User: The target is an XRE family transcriptional regulator, or possibly one domain of it: MVKATSITNSIRGLRFEHGEMTQADLARQVGVTRQTIIAIEQGRYSPSLEVAFQIARVFNRPLDEVFQYPAGPTPPASPAPPTPGGRS
The starting antibody Fv is: VH: EVQLVQSGAEVKKPGASVKVSCKASGYTFTDYFMYWVRQAPGQGLEWIGEILIEHGATNFNEKFKSRATLTVDTSTSTAYLELSSLRSEDTAVYYCARGFDDYYWGQGTLVTVSS VL: DIQMTQSPSSLSASVGDRVTITCKASQNIYKYLAWFQQKPGKAPKGLIRSGDTLDSGVPSRFSGSGSGTDFTLTISSLQPEDFATYYCQQQGTATSTFGQGTKVEIK

The two are predicted to dock like this:
């Protein structure tokens, strides 16, 4: 059972990298209200997949660089190769 | 001028439900969150939940999630809080508020729950 | 849930004093914090949003600062109309929380 959204995002940083884009500017480009962008940035609302891709397109970034879901439990490891001896 | 005008005081018995209305004017209703907050006599503010009206999306304080319903009627620019299975500890002033920009609050609605 | 602790729970001060109220969050909420003023018998009034941004019409003697877990509301020169209870609200997760309030009394 998923509690309050575990999705995080990089939208605030990406807005500043992109000419210090305001939340209102991003909202206009995506076709949502400014408060929808605020809600997404603050993790209070998870956008539809289509809106998530539209946001990623505004920043010209892959979706997973804009929105992140926490990694699940580490899968059972393949044995890691041993570190070669003789170095520090 | 932004205004939030709430429905009048209610007196209810334990086990009943109450529905408080909040009519918004002076702005585009669907562009904003609506918050709901209550304050029991002599106590602090307690967040009940919120609705992002554009999408109908809600978040609730877990304490209220099973008993509270947030709805809107966009044709009348009115938000509603319904709280069911009332108990005496639900006696409080209930507020609506528009959030995340300049904050505006309704005048409050006293709900008294007594046998 | 994120707990919000306000300090002090109450204070008395004179007109002209600098008043500082703090809120501490139990975990990082970035700058997603608002401050509200409530006078007896009235609805709360917004003061500060996003940690440091004044709502329209709020006198410039009010200011907010902080990020992460520690936040401060400052009244630079207390006025008689500033007698009120002040609340912070964290907005860093989908389930918001208010601090318990700080009552400011003017002597």
């Amino acid at each position: 059972m998923v509690k309050a959204t575990s999705i995080t995002n990089s939208i605030r940083g990406l807005r500043f990298e992109h000419g210090e884009m305001t939340q209102a500017d991003l909202a206009r480009q995506v076709g949502v209200t400014r408060q929808t962008i605020i809600a997404i940035e603050q993790g209070r609302y998870s956008p539809s997949l289509e809106v998530a891709f539209q946001i990623a397109r505004v920043f010209n970034r892959p979706l997973d660089e804009v929105f992140q879901y926490p990694a699940g439990p580490t899968p059972p490891a393949s044995p890691a190769p041993p570190t070669p001896g003789g170095r520090s | 001028e932004v205004q939030l005008v709430q429905s009048g005081a209610e007196v209810k018995k334990p086990g009943a439900s109450v529905k408080v209305s909040c009519k918004a004017s002076g702005y585009t209703f669907t562009d904003y969150f609506m918050y709901w907050v209550r304050q029991a006599p002599g106590q602090g503010l307690e967040w009940i939940g919120e609705i992002l009206i554009e999408h109908g999306a809600t978040n609730f304080n877990e304490k209220f999630k099973s008993r509270a319903t947030l709805t809107v009627d966009t044709s009348t620019s009115t938000a509603y809080l319904e709280l069911s299975s009332l108990r005496s500890e639900d006696t409080a002033v209930y507020y609506c508020a528009r959030g995340f920009d300049d904050y505006y609050w309704g005048q409050g609605t006293l709900v008294t729950v007594s046998s | 849930d994120i707990q919000m602790t306000q300090s002090p729970s109450s204070l008395s001060a004179s007109v002209g004093d600098r008043v500082t109220i703090t809120c501490k969050a139990s975990q990082n909420i970035y700058k997603y914090l608002a401050w509200f003023q409530q006078k007896p018998g009235k609805a709360p009034k917004g003061l500060i949003r996003s940690g440091d941004t004044l709502d329209s019409g709020v006198p410039s003697r009010f200011s907010g600062s902080g990020s992460g877990t520690d936040f401060t509301l400052t009244i630079s020169s207390l006025q008689p109309e500033d007698f009120a209870t002040y609340y912070c609200q964290q907005q860093g997760t989908a389930t918001s929380t208010f601090g318990q309030g700080t009552k400011v009394e003017i002597k």

Where do they meet?

Reply: The site spans the target's helical residues R12, R34, Q35, T36, I38, A39 and Q42, and loop residues including A4, T33, R44 and Y45. Antibody residues are marked HC (heavy chain) or LC (light chain) and numbered sequentially along each chain; unmarked residues are the target's. All structures and outcomes here come from a prediction model, not from measurement, and real binding may differ.

User: What does HC D101Y do?

Reply: It is predicted to be very harmful. The CDR-H3 aspartate forms a salt bridge with R34, which neutral tyrosine cannot replace, and the variant has no reliable docked structure. The starting design remains the current lead.

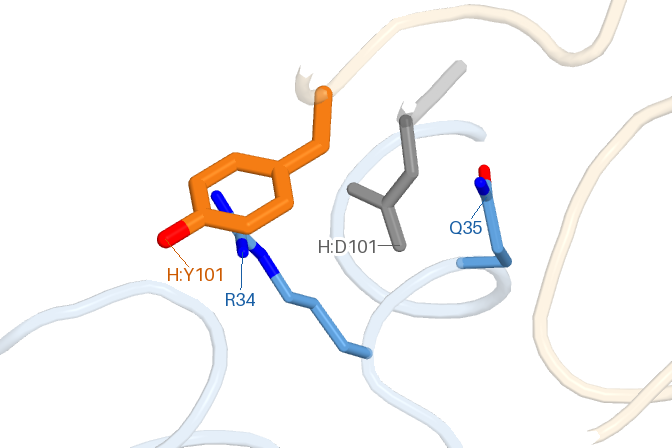
HC D101Y near target R34 and Q35, with the old side chain gray, the new one orange and target residues blue. Each close-up shows one of several predicted models, with close polar atoms joined by dashes; the text follows the consensus of the predictions, so the two can differ.

User: And LC Y32D?

Reply: This edit is predicted to be helpful, and the variant becomes the current lead. In CDR-L1, a tyrosine resting against Q42 gives way to an aspartate that pairs with R12. Matching that positive charge probably explains the gain, though HC D101 also picks up a hydrogen bond to Q35.

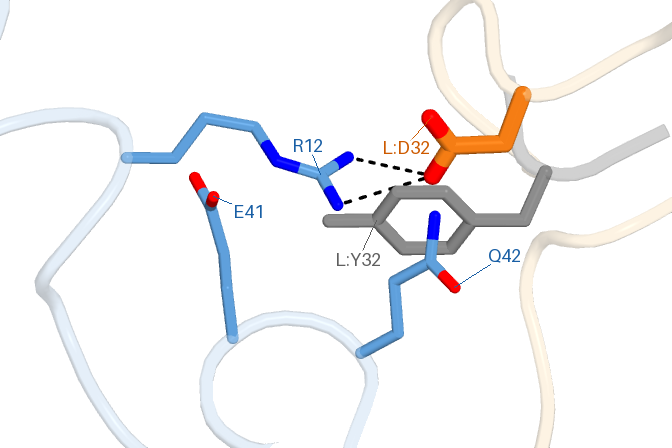
LC Y32D with target R12, E41 and Q42.

User: What about HC A57S?

Reply: The prediction is harmless, with no real change, so the current lead stays. Either small side chain lies against Y45 from CDR-H2, and the hydroxyl adds no contact.

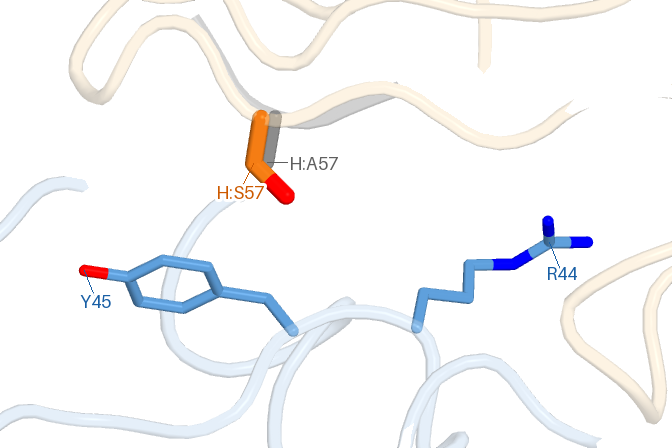
HC A57S beside target R44 and Y45.

User: How does HC D31L fare?

Reply: It is predicted to be harmful and is dropped. The CDR-H1 aspartate sits against T33, whereas leucine only grazes T33 and Q35. HC E54 and HC H55 lose some packing too, suggesting that a greasy group fits this polar edge poorly.

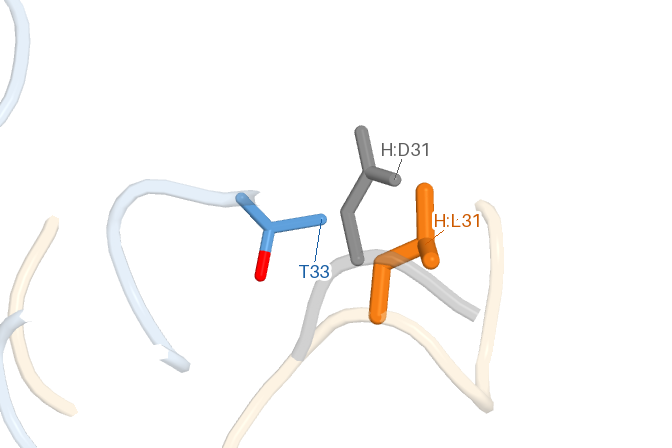
HC D31L next to target T33.

User: What happens with LC Q91L?

Reply: A harmful effect is predicted, so glutamine stays. This CDR-L3 position keeps its backbone hydrogen bonds to Q42 and R44, but LC S96 loses its bond to R44, and HC D101 its bond to Q35. The glutamine may support its neighbours indirectly.

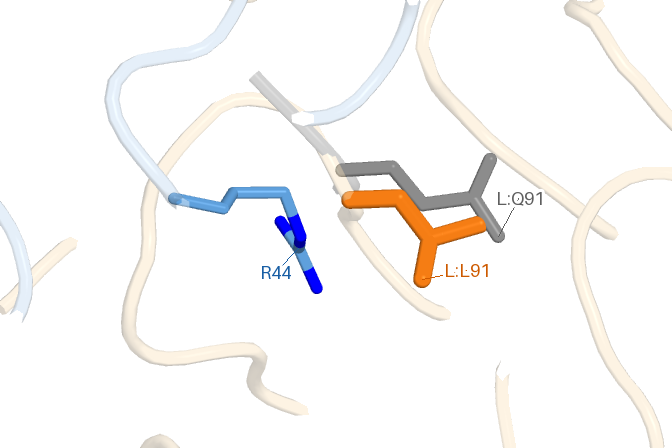
LC Q91L with target R44.

User: And HC F33L/LC Y30E?

Reply: Together they are predicted to be helpful, and both enter the current lead. HC L33 keeps the backbone hydrogen bond to Q35 but gives up the ring's packing on Q35, A39 and R44. In CDR-L1, LC E30 turns a packing contact with R12 into a salt bridge. That pairing is a plausible benefit, but neither edit is tested alone.

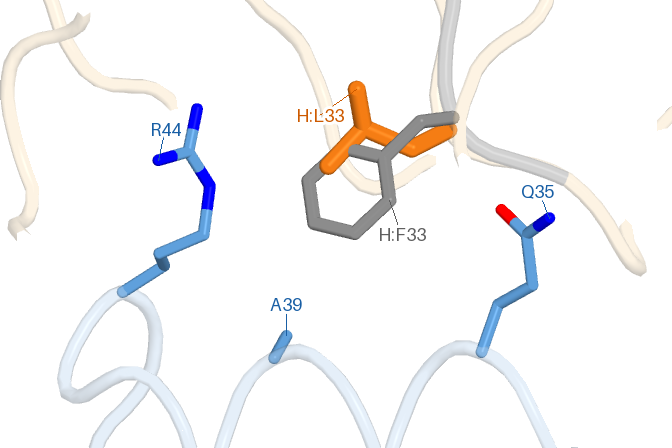
HC F33L with target Q35, A39 and R44.

User: What about HC G99Y/D101S?

Reply: The pair is predicted to be very harmful and is discarded. In the current lead, HC G99 hydrogen-bonds to Q35 through its backbone and HC D101 pairs with R34; the variant cannot be docked with confidence. Crowding by tyrosine and loss of the charge could each contribute.

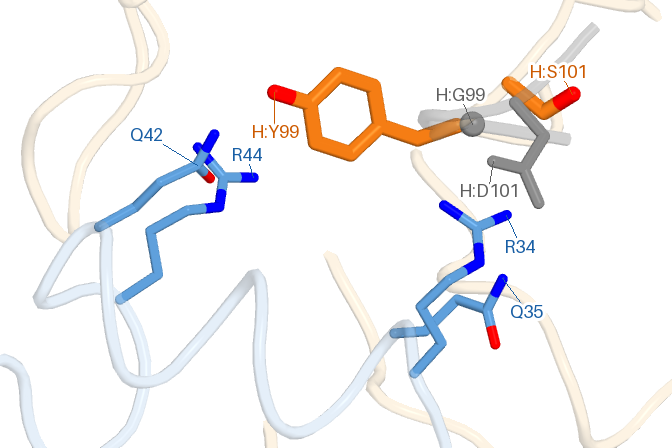
HC G99Y/D101S with target R34, Q35, Q42 and R44.

User: And LC G92D/T93D?

Reply: These CDR-L3 edits are predicted to be harmful, so neither is kept. LC 92 still only brushes Q42 and R44, and LC 93 retains its backbone bond to R44. Neither acid finds a salt bridge, but the contacts do not clearly explain the decline.

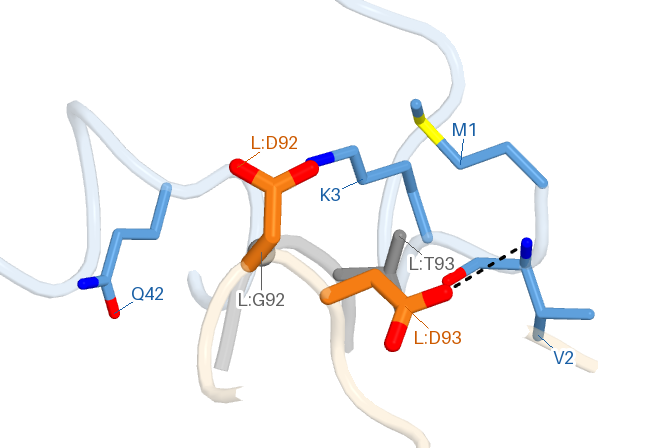
LC G92D/T93D with target M1, V2, K3 and Q42.

User: What does HC F100W do?

Reply: It is predicted to be harmful, leaving the current lead unchanged. This CDR-H3 phenylalanine nestles among Q35, I38, Q42 and R44. Tryptophan trades Q42 for A39, and LC S96 loses its hydrogen bond to R44. The larger ring may be too bulky here.

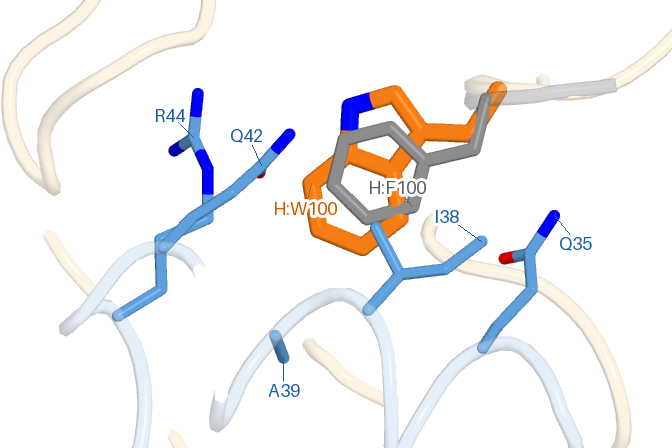
HC F100W among target Q35, I38, A39, Q42 and R44.

User: How about HC H55L?

Reply: The predicted effect is very harmful, and histidine stays. From CDR-H2, it both packs against and hydrogen-bonds to T36 and Y45. Leucine, with neither a ring nor polar atoms in its side chain, barely reaches T36.

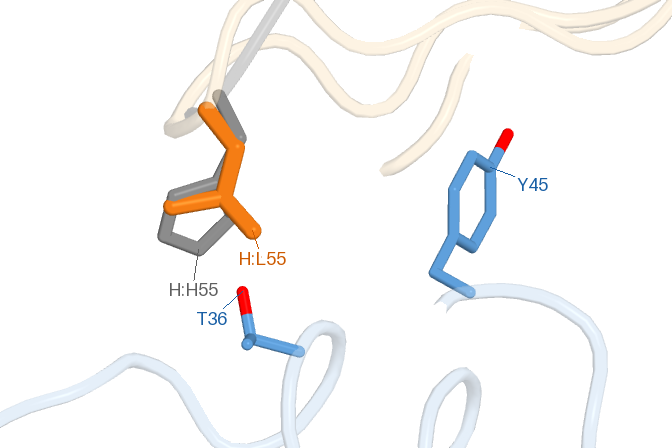
HC H55L with target T36 and Y45.

User: What about HC A57S on the current lead?

Reply: Again it is predicted to be harmless, with no gain, and is not adopted. Serine rests on Y45 just as alanine does.

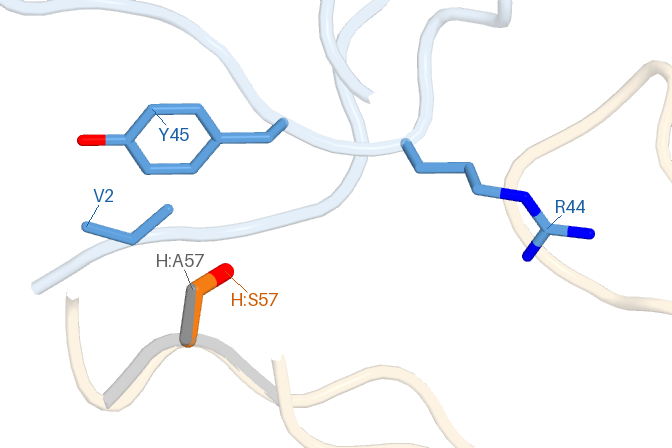
HC A57S with target V2, R44 and Y45.

User: And HC L52T/LC D32L?

Reply: This combination is predicted to be very harmful and is set aside. It shortens the CDR-H2 leucine lying against Y45 and removes the aspartate that pairs with R12 and hydrogen-bonds to Q42. No dependable complex emerges, and the two edits' shares cannot be separated.

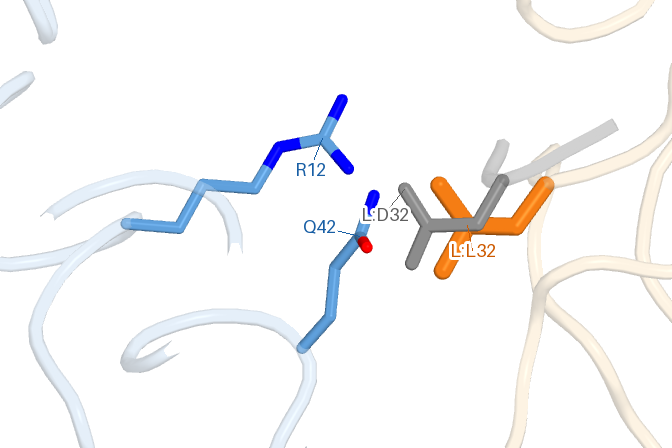
LC D32L with target R12 and Q42.

User: What happens with HC F100L?

Reply: The edit is predicted to be helpful and joins the current lead. Leucine keeps the packing on Q35, I38 and R44, swaps Q42 for A39, and adds a backbone hydrogen bond to Q35. LC D32 loses its bond to Q42, but HC D101 bonds to Q35 and HC D102 forms a salt bridge with R34. A more compact hydrophobic side chain seems to let CDR-H3 settle better.

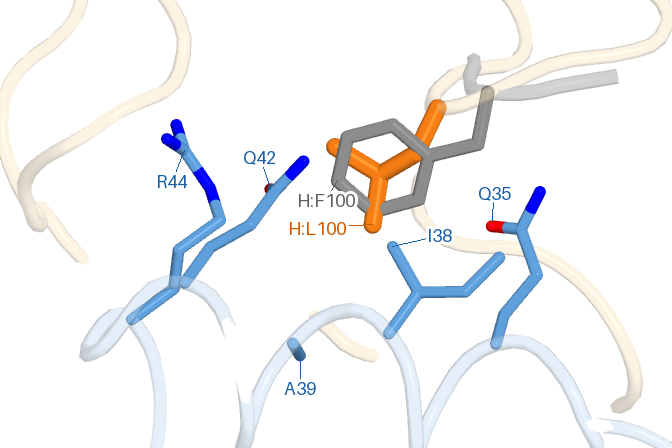
HC F100L among target Q35, I38, A39, Q42 and R44.

User: And HC Y32W/L100K?

Reply: Very harmful is the prediction, so both are dropped. In CDR-H1, tryptophan packs against Q35 as tyrosine does. Lysine gains a hydrogen bond to Q42 but loses the packing on Q35, I38 and A39, and brings positive charge close to R44. The salt bridge between HC D102 and R34 also goes. Lysine is the likelier cause, though it is not tested alone.

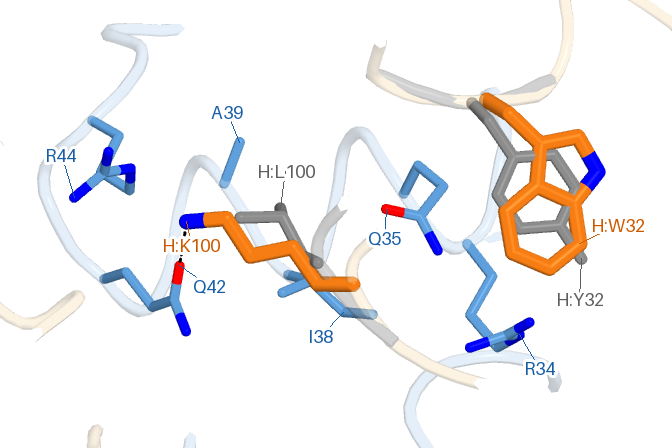
HC Y32W/L100K with target R34, Q35, I38, A39, Q42 and R44.

User: What about HC Y32S/L100T?

Reply: These are predicted to be very harmful, and the current lead stands. Serine hardly reaches Q35, while threonine touches Q35 but leaves I38, A39 and R44. HC D102 again loses R34. The smaller side chains probably underfill this part of the interface.

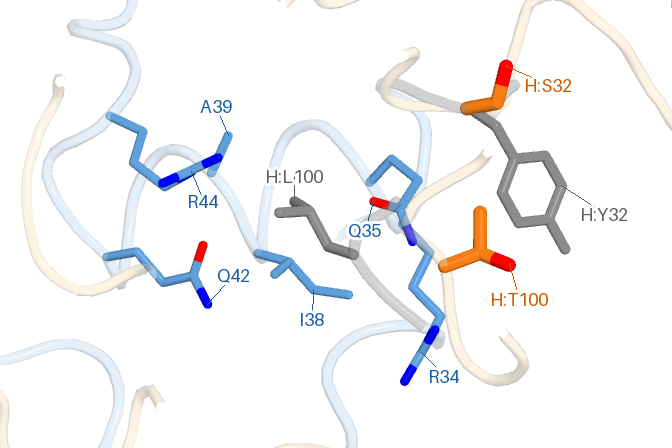
HC Y32S/L100T with target R34, Q35, I38, A39, Q42 and R44.

User: How does HC H55I fare?

Reply: It is predicted to be harmful and is not kept. Isoleucine makes no lasting target contact, giving up histidine's hold on T36 and Y45. HC E50 gains contact with Y45, apparently without making up the loss.

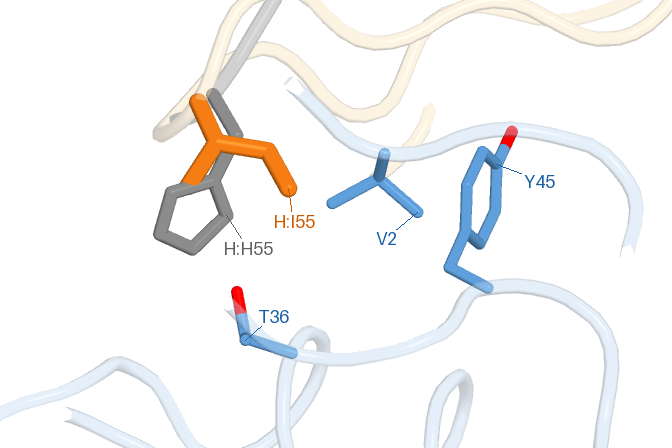
HC H55I with target V2, T36 and Y45.

User: And HC Y32W/H55F?

Reply: The pair is predicted to be harmless, about level with the current lead, which stays. Tryptophan maintains the packing on Q35, and phenylalanine lies against T36 and Y45 without histidine's hydrogen bonds. Given the leucine and isoleucine results, a flat ring may matter most at HC 55, although the accompanying edit could mask a cost.

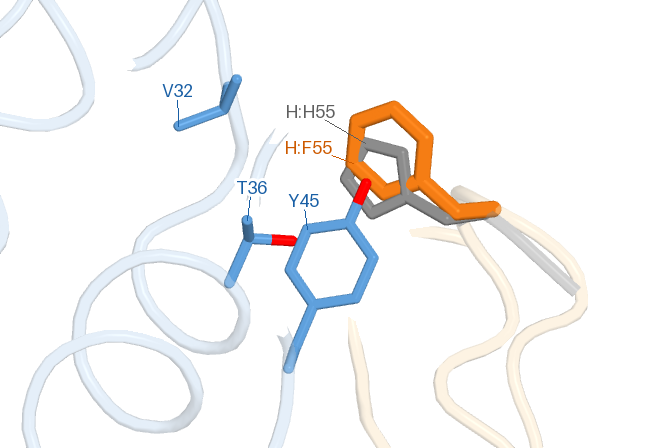
HC H55F with target V32, T36 and Y45.

User: What does HC M34L do?

Reply: It is predicted to be harmless, with no advantage, and is not carried forward. Neither side chain at this CDR-H1 position makes steady contact with the target.

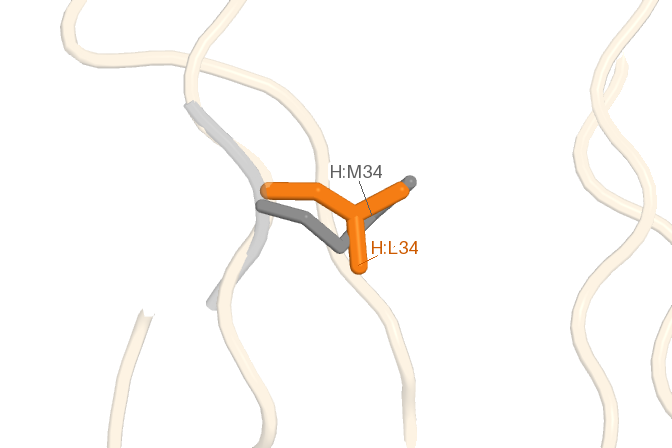
HC M34L, with no target residue close enough to be drawn.

User: Which design is best overall?

Reply: The current lead, carrying HC F33L/F100L and LC Y30E/Y32D, is predicted to be far better than the start, with a confidently modelled interface.

Its sequence is: VH: EVQLVQSGAEVKKPGASVKVSCKASGYTFTDYLMYWVRQAPGQGLEWIGEILIEHGATNFNEKFKSRATLTVDTSTSTAYLELSSLRSEDTAVYYCARGLDDYYWGQGTLVTVSS VL: DIQMTQSPSSLSASVGDRVTITCKASQNIEKDLAWFQQKPGKAPKGLIRSGDTLDSGVPSRFSGSGSGTDFTLTISSLQPEDFATYYCQQQGTATSTFGQGTKVEIK

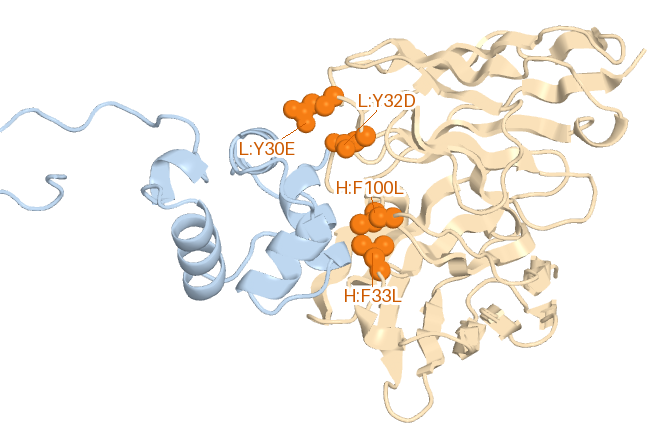
The whole final complex, with the target pale blue, the antibody pale orange and side chains that differ from the start as orange spheres.

User: What does this target want from a binder?

Reply: The predictions favor acids placed where they can reach its arginines: LC E30 and LC D32 at R12, HC D101 and HC D102 at R34, and HC E50 at R44. At HC 100 they favor a medium-sized hydrophobic side chain, with leucine covering Q35, I38, A39 and R44. Aromatic rings appear to suit HC 32 against Q35 and HC 55 against T36 and Y45. Around these, HC E54 hydrogen-bonds to T33 and T36, HC L52 packs on T36 and Y45, and the backbones of LC Q91 and LC T93 hold R44.

They disfavor removing the HC D101 charge, aliphatic residues at HC 55, leucine at HC 31 or LC 91, and unpaired acids in CDR-L3. At HC 100, tryptophan is best avoided, and probably lysine and threonine too.